Designing a minibinder against phosphinothricin acetyltransferase from Bacteroidales

Target sequence: MENVELKEMTPADLEFVKEVYDYYILHSTAVFYLHPLTISELGENIRLGDPRYLAYTIHANNQRCGFCYISKFKPKEAFDVTVEITVYLTPSAGGKGIGYAAMQQFEPRIWEAGFHNIVALITGENTASVRLFEKCGYTECARIKQVARKFDRLLDLLIYQKLRAS

Starting binder: SVSKKEKKELIKAMIQFVRRLKKPYKPEGNDEIDKILEKMLKLVEEILKKYRNGGMSREEYRKYIREFSRLVDEFKEERAKDQ

All structures and binding outcomes here were computed by a model, and none was measured.

Candidate 1 put tyrosine in place of the binder's Phe17 and asparagine in place of Arg20, both on its first helix. Phe17 had packed against target Pro11, Leu48 and Gly49, while Arg20 hydrogen-bonded to the backbone of target Gly43 and Leu48. The pair was predicted to be strongly damaging, and no reliable complex emerged. Asparagine may have been too short to reach that backbone.

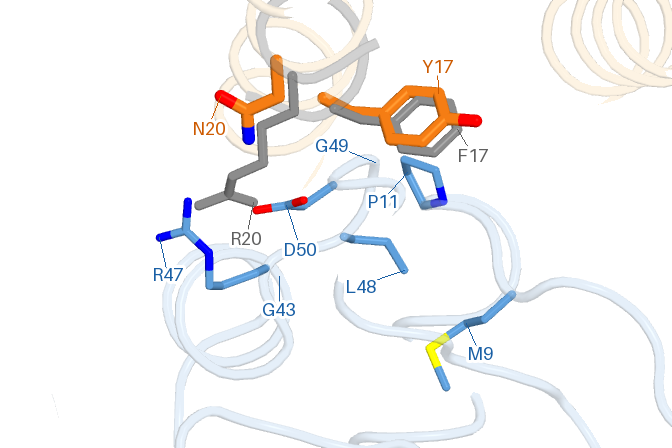
Tyrosine for Phe17 and asparagine for Arg20, overlaid on the reference pose near target Pro11, Leu48 and Gly49, with old side chains gray, new ones orange and target residues blue. Each close-up shows one of several predicted models, with close polar atoms joined by dashes; a bond that most other predictions lack is treated as absent in the text.

Candidate 2 again had tyrosine in place of Phe17, now with arginine in place of Lys35, a second-helix residue with no steady target contact. This too was predicted to be severely damaging, with no dependable pose. Suspicion fell on the tyrosine's hydroxyl in this setting, although neither change was tested alone.

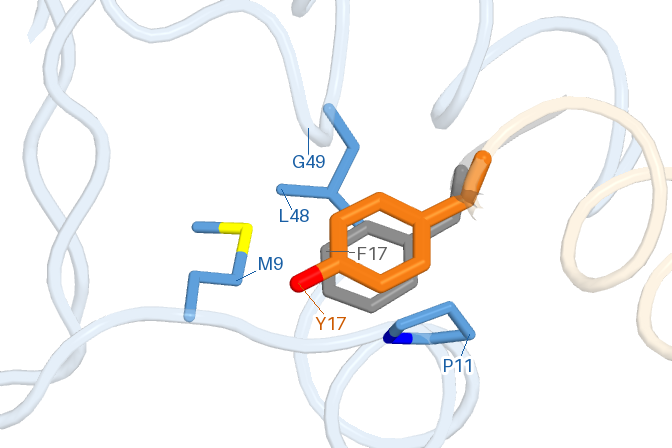
Tyrosine for Phe17, overlaid on the reference pose beside target Met9, Pro11, Leu48 and Gly49.

Candidate 3 set phenylalanine in place of Arg20 and tyrosine in place of Leu21, which had both rested on target Gly49. The changes were predicted to be very damaging, and the binder's placement became uncertain. Phenylalanine could not supply arginine's hydrogen bonds, and two rings may have crowded the target's loop.

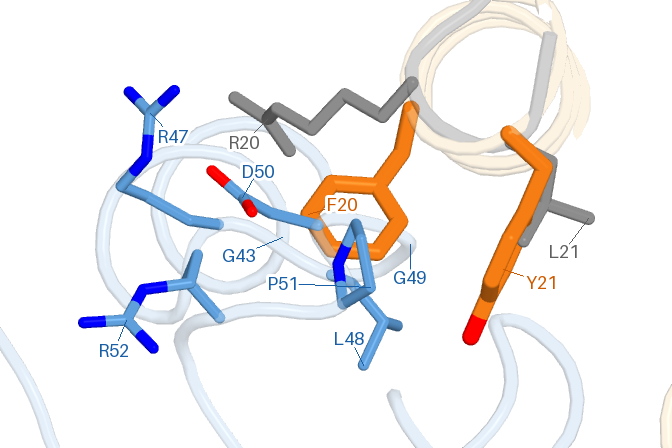
Phenylalanine for Arg20 and tyrosine for Leu21, overlaid on the reference pose along target Arg47 to Arg52.

Candidate 4 carried valine in place of Met14 and, on the third helix, methionine in place of Phe68, glutamate in place of Ser69 and asparagine in place of Lys76. Met14 and Phe68 had packed on target Pro11, Ser69 grazed target Ala12, and Lys76 lay against target Glu8. The set was predicted to be heavily damaging and gave no trustworthy pose, perhaps because two supports for the proline changed at once.

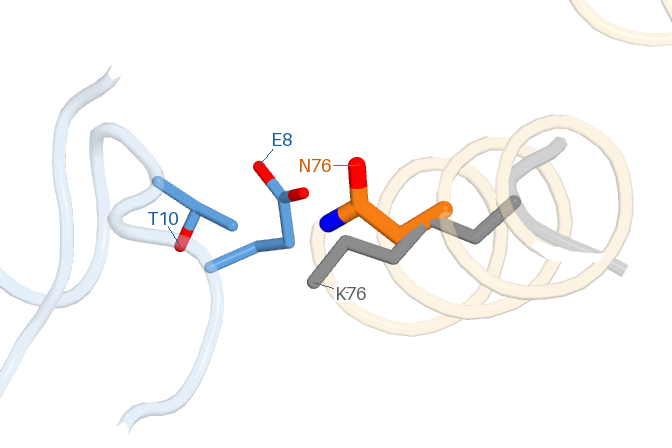
Asparagine for Lys76, near target Glu8 and Thr10.

Candidate 5 had alanine in place of Gln16, tyrosine in place of Arg20, and valine in place of both Phe17 and Ser69. Gln16 and Ser69 had only brushed the target, whereas the other two held its loop around Leu48. The combination was predicted to be strongly damaging. No convincing complex formed, plausibly because the ring at 17 and the backbone bonds from 20 were given up together.

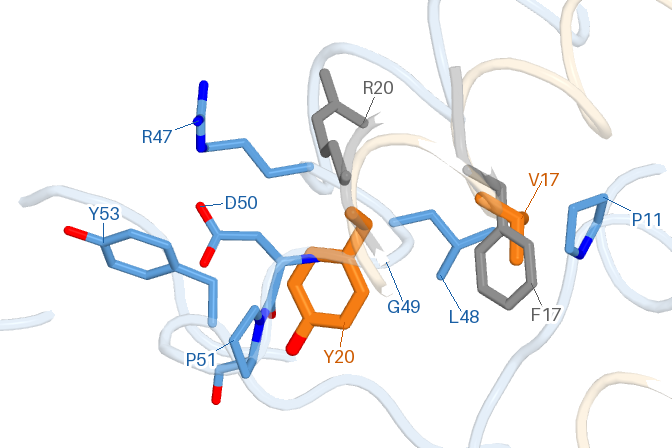
Tyrosine for Arg20 and valine for Phe17, overlaid on the reference pose near target Pro11, Leu48 and Gly49.

Candidate 6 introduced threonine in place of Lys12, which had leaned on target Ser40, and serine in place of Ala13, which lightly touched target Pro11, Leu14, Ile39 and Ser40. These changes were predicted to be severely damaging. The binder shifted, Thr12 made no steady contact, and binder Glu9 lost hydrogen bonds to target Thr38 and Ser40. Serine's hydroxyl probably suited the largely nonpolar patch poorly.

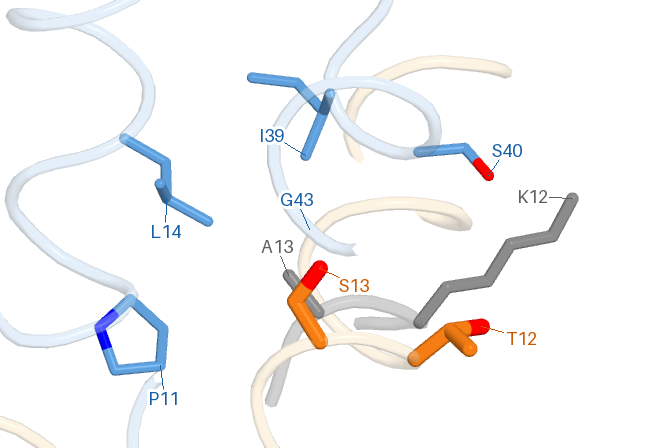
Serine for Ala13 and threonine for Lys12, beside target Pro11, Leu14, Ile39 and Ser40.

Candidate 7 put leucine in place of Glu9, threonine in place of Met14, glutamate in place of Gln16 and asparagine in place of Arg79. Glu9 had hydrogen-bonded to target Thr38 and Ser40, Met14 covered target Pro11, Gln16 made glancing contacts, and Arg79 formed a salt bridge with target Glu8. Together they were predicted to be very damaging, leaving no credible pose. Several anchors had gone, so none could be singled out.

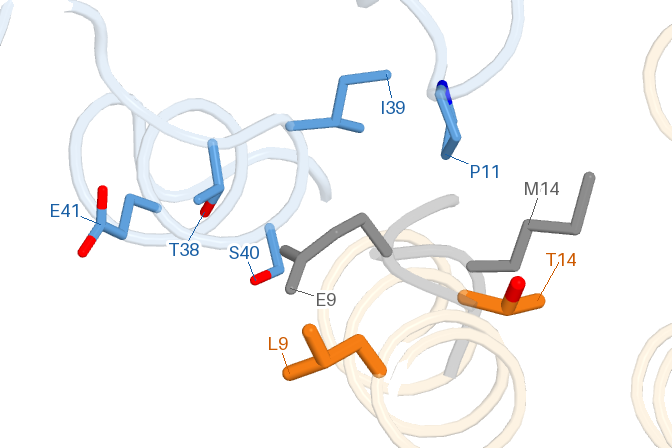
Leucine for Glu9 and threonine for Met14, overlaid on the reference pose near target Pro11, Thr38 and Ser40.

Candidate 8 had isoleucine in place of Leu10, which had packed on target Pro11, and glutamine in place of Pro24, which skimmed target Pro51. The pair was predicted to be advantageous and became the reference. Ile10 now packed on target Ile39, Gln24 on target Pro51, and binder Val2 on target Glu15. Binder Glu9 traded its bonds to the target's Thr38 and Ser40 side chains for one to the Ile39 backbone. Closer packing at both ends of the first helix may have explained the gain.

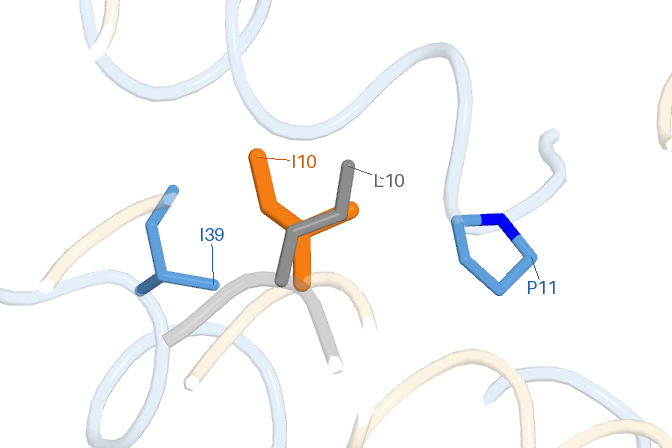
Isoleucine for Leu10, with target Pro11 and Ile39.

Candidate 9 set asparagine in place of Val2, which had rested on target Glu15, and lysine in place of Arg79, the partner of target Glu8. The result was predicted to be strongly damaging. Neither new residue kept a steady contact, and binder Glu6 sat near the like-charged target Glu15. Positive charge alone seemed insufficient at 79, where arginine offered longer reach.

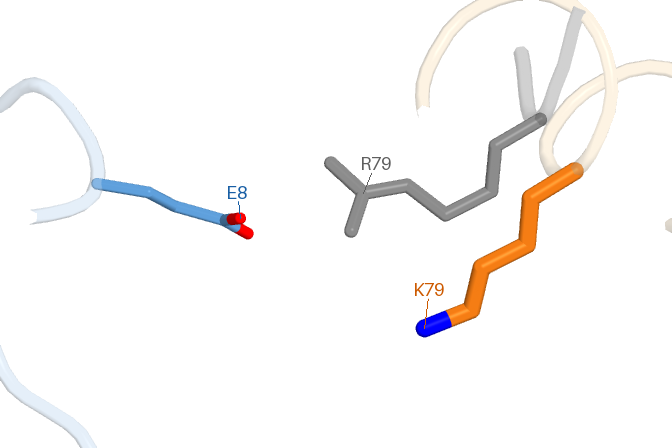
Lysine for Arg79, with target Glu8.

Candidate 10 carried lysine in place of Arg20 and valine in place of Lys76. Arg20 had bonded to the target's Leu48 backbone while lying against the like-charged Arg47, and Lys76 had packed on target Glu8. These changes were predicted to be advantageous and joined the reference. Lys20 kept the backbone bond without the close approach to Arg47, which probably eased repulsion, while Val76 only grazed Glu8. Binder Val2, Ile10 and Met14 gained packing, though Glu9 lost its backbone bonds to the target.

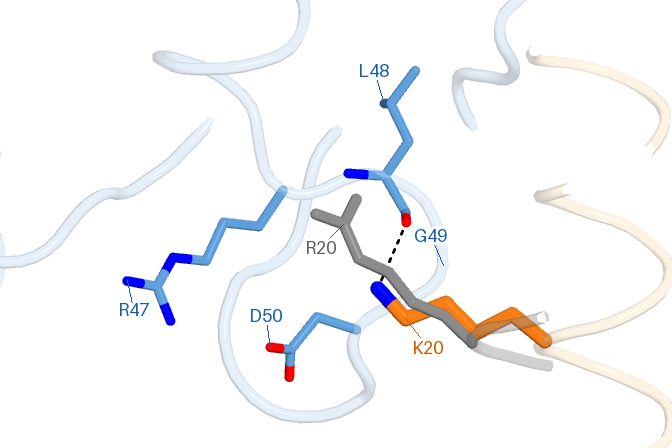
Lysine for Arg20, beside target Arg47, Leu48, Gly49 and Asp50.

Candidate 11 introduced valine in place of Ala13, which by now packed on target Pro11, and lysine in place of Leu21, which brushed target Gly49. The pair was predicted to be severely damaging. Val13 reached target Leu14 as well and Lys21 formed a salt bridge with target Glu8, but binder Val2, Met14 and Phe68 each lost a contact. The new interactions may have come at the expense of the overall fit.

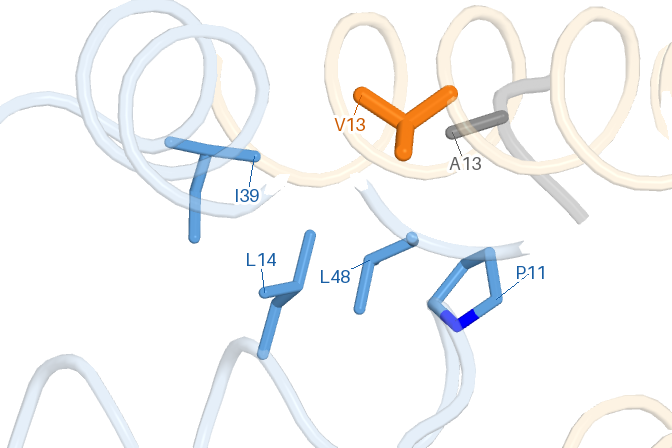
Valine for Ala13, among target Pro11, Leu14, Ile39 and Leu48.

Candidate 12 put tryptophan in place of Met14, which had packed on target Pro11 and Ala12, and asparagine in place of Val76, at the edge of target Glu8. This was predicted to be heavily damaging, and no reliable pose remained. The rigid indole was probably too large where flexible methionine had fitted, although asparagine at 76 had also featured in candidate 4.

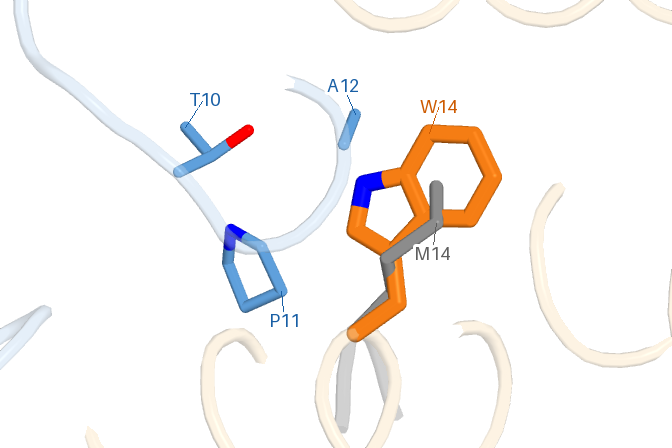
Tryptophan for Met14, overlaid on the reference pose at target Thr10, Pro11 and Ala12.

Candidate 13 had alanine in place of Val2 and leucine back in place of Ile10. Both old residues had touched target Glu15, with Val2 also on target Lys18 and Ile10 on target Ile39. The changes were predicted to be very damaging. Leu10 actually touched more of the target, adding Pro11 and Leu14, and binder Glu6 paired with Lys18. However, Ala2 lost Lys18, binder Phe68 left target Thr10, and binder Asp73 lost its salt bridge to target Lys7. A loosened third helix may have outweighed the gains.

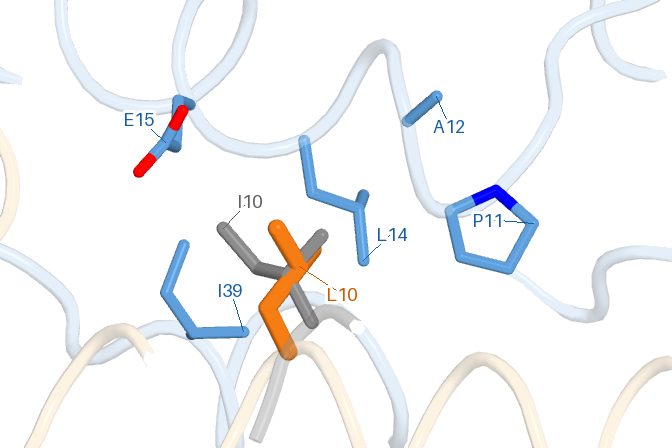
Leucine for Ile10, with target Pro11, Leu14, Glu15 and Ile39.

Candidate 14 set leucine in place of Ala13, against target Pro11, and asparagine in place of Ser69, which had no steady contact. The pair was predicted to be advantageous and became the reference. Leu13 stayed on the proline, Asn69 brushed target Thr10 and Ala12, and binder Glu9 packed on target Ile39, although the Asp73 salt bridge lapsed. Leucine may have filled the nonpolar patch while suiting a helix better than valine, but the contacts did not settle this.

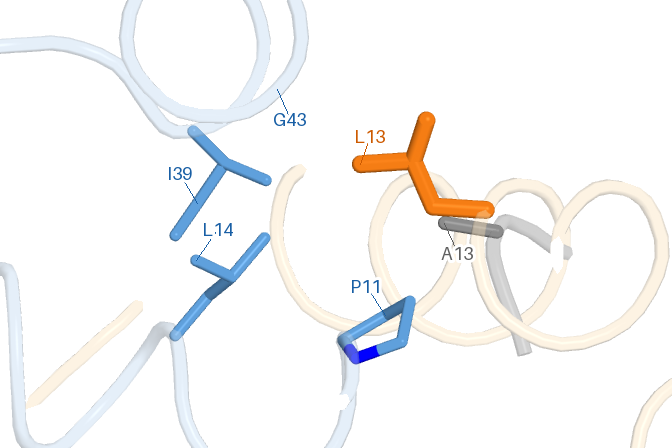
Leucine for Ala13, among target Pro11, Leu14, Ile39 and Gly43.

Candidate 15 carried tyrosine in place of Phe17, alanine in place of Ile65, aspartate in place of Arg66 and arginine in place of Val72. Phe17 had spanned target Thr10, Pro11, Leu48 and Gly49, Ile65 packed on target Ala12, Arg66 had no steady partner, and Val72 touched target Thr10. The set was predicted to be advantageous and was kept. Tyr17 preserved the ring's contacts, Ala65 only grazed Ala12, and Asp66 stayed clear. Arg72 packed on Thr10 and target Glu8 and hydrogen-bonded to the latter's backbone, while binder Asn69 and Ser1 gained bonds to target Thr10 and Glu19. A firmer third helix may have helped, and the cost of tyrosine in candidates 1 and 2 apparently depended on its company.

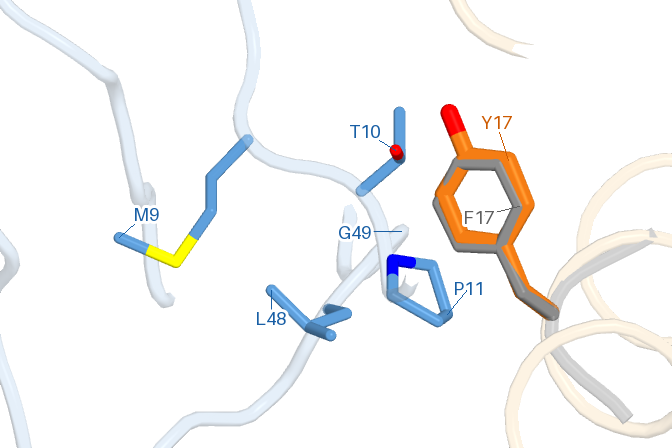
Tyrosine for Phe17, beside target Thr10, Pro11, Leu48 and Gly49.

Candidate 15, which combined the changes from candidates 8, 10 and 14 with its own, was the best overall. It had a confidently modelled interface and was predicted to be far better than the start.

Final binder: SVSKKEKKEIIKLMIQYVRKLKKQYKPEGNDEIDKILEKMLKLVEEILKKYRNGGMSREEYRKYADEFNRLRDEFVEERAKDQ

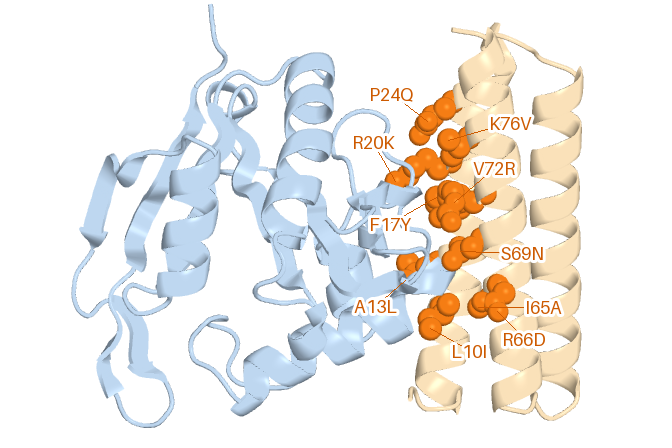
The final complex, with the target pale blue, the binder pale orange and side chains that differ from the start as orange spheres.

The predictions favored surrounding target Pro11 with nonpolar binder side chains: isoleucine at 10, leucine at 13, methionine at 14 and an aromatic ring at 17, with Phe68 alongside and Val2 farther out. The target's loop at Leu48 and Gly49 suited long hydrogen-bond donors, Lys20 and Gln24. On the third helix, the favored design bonded Asn69 to target Thr10 and Asp13, set Arg72 and Arg79 against target Glu8, and paired Asp73 with target Lys7.

The predictions disfavored combinations that replaced Val2, Met14 or Arg79, removed the ring at 17, or put a short or aromatic side chain at 20. Since every candidate carried several changes, these preferences applied most securely in combination, and added local contacts were no guarantee of better predicted binding.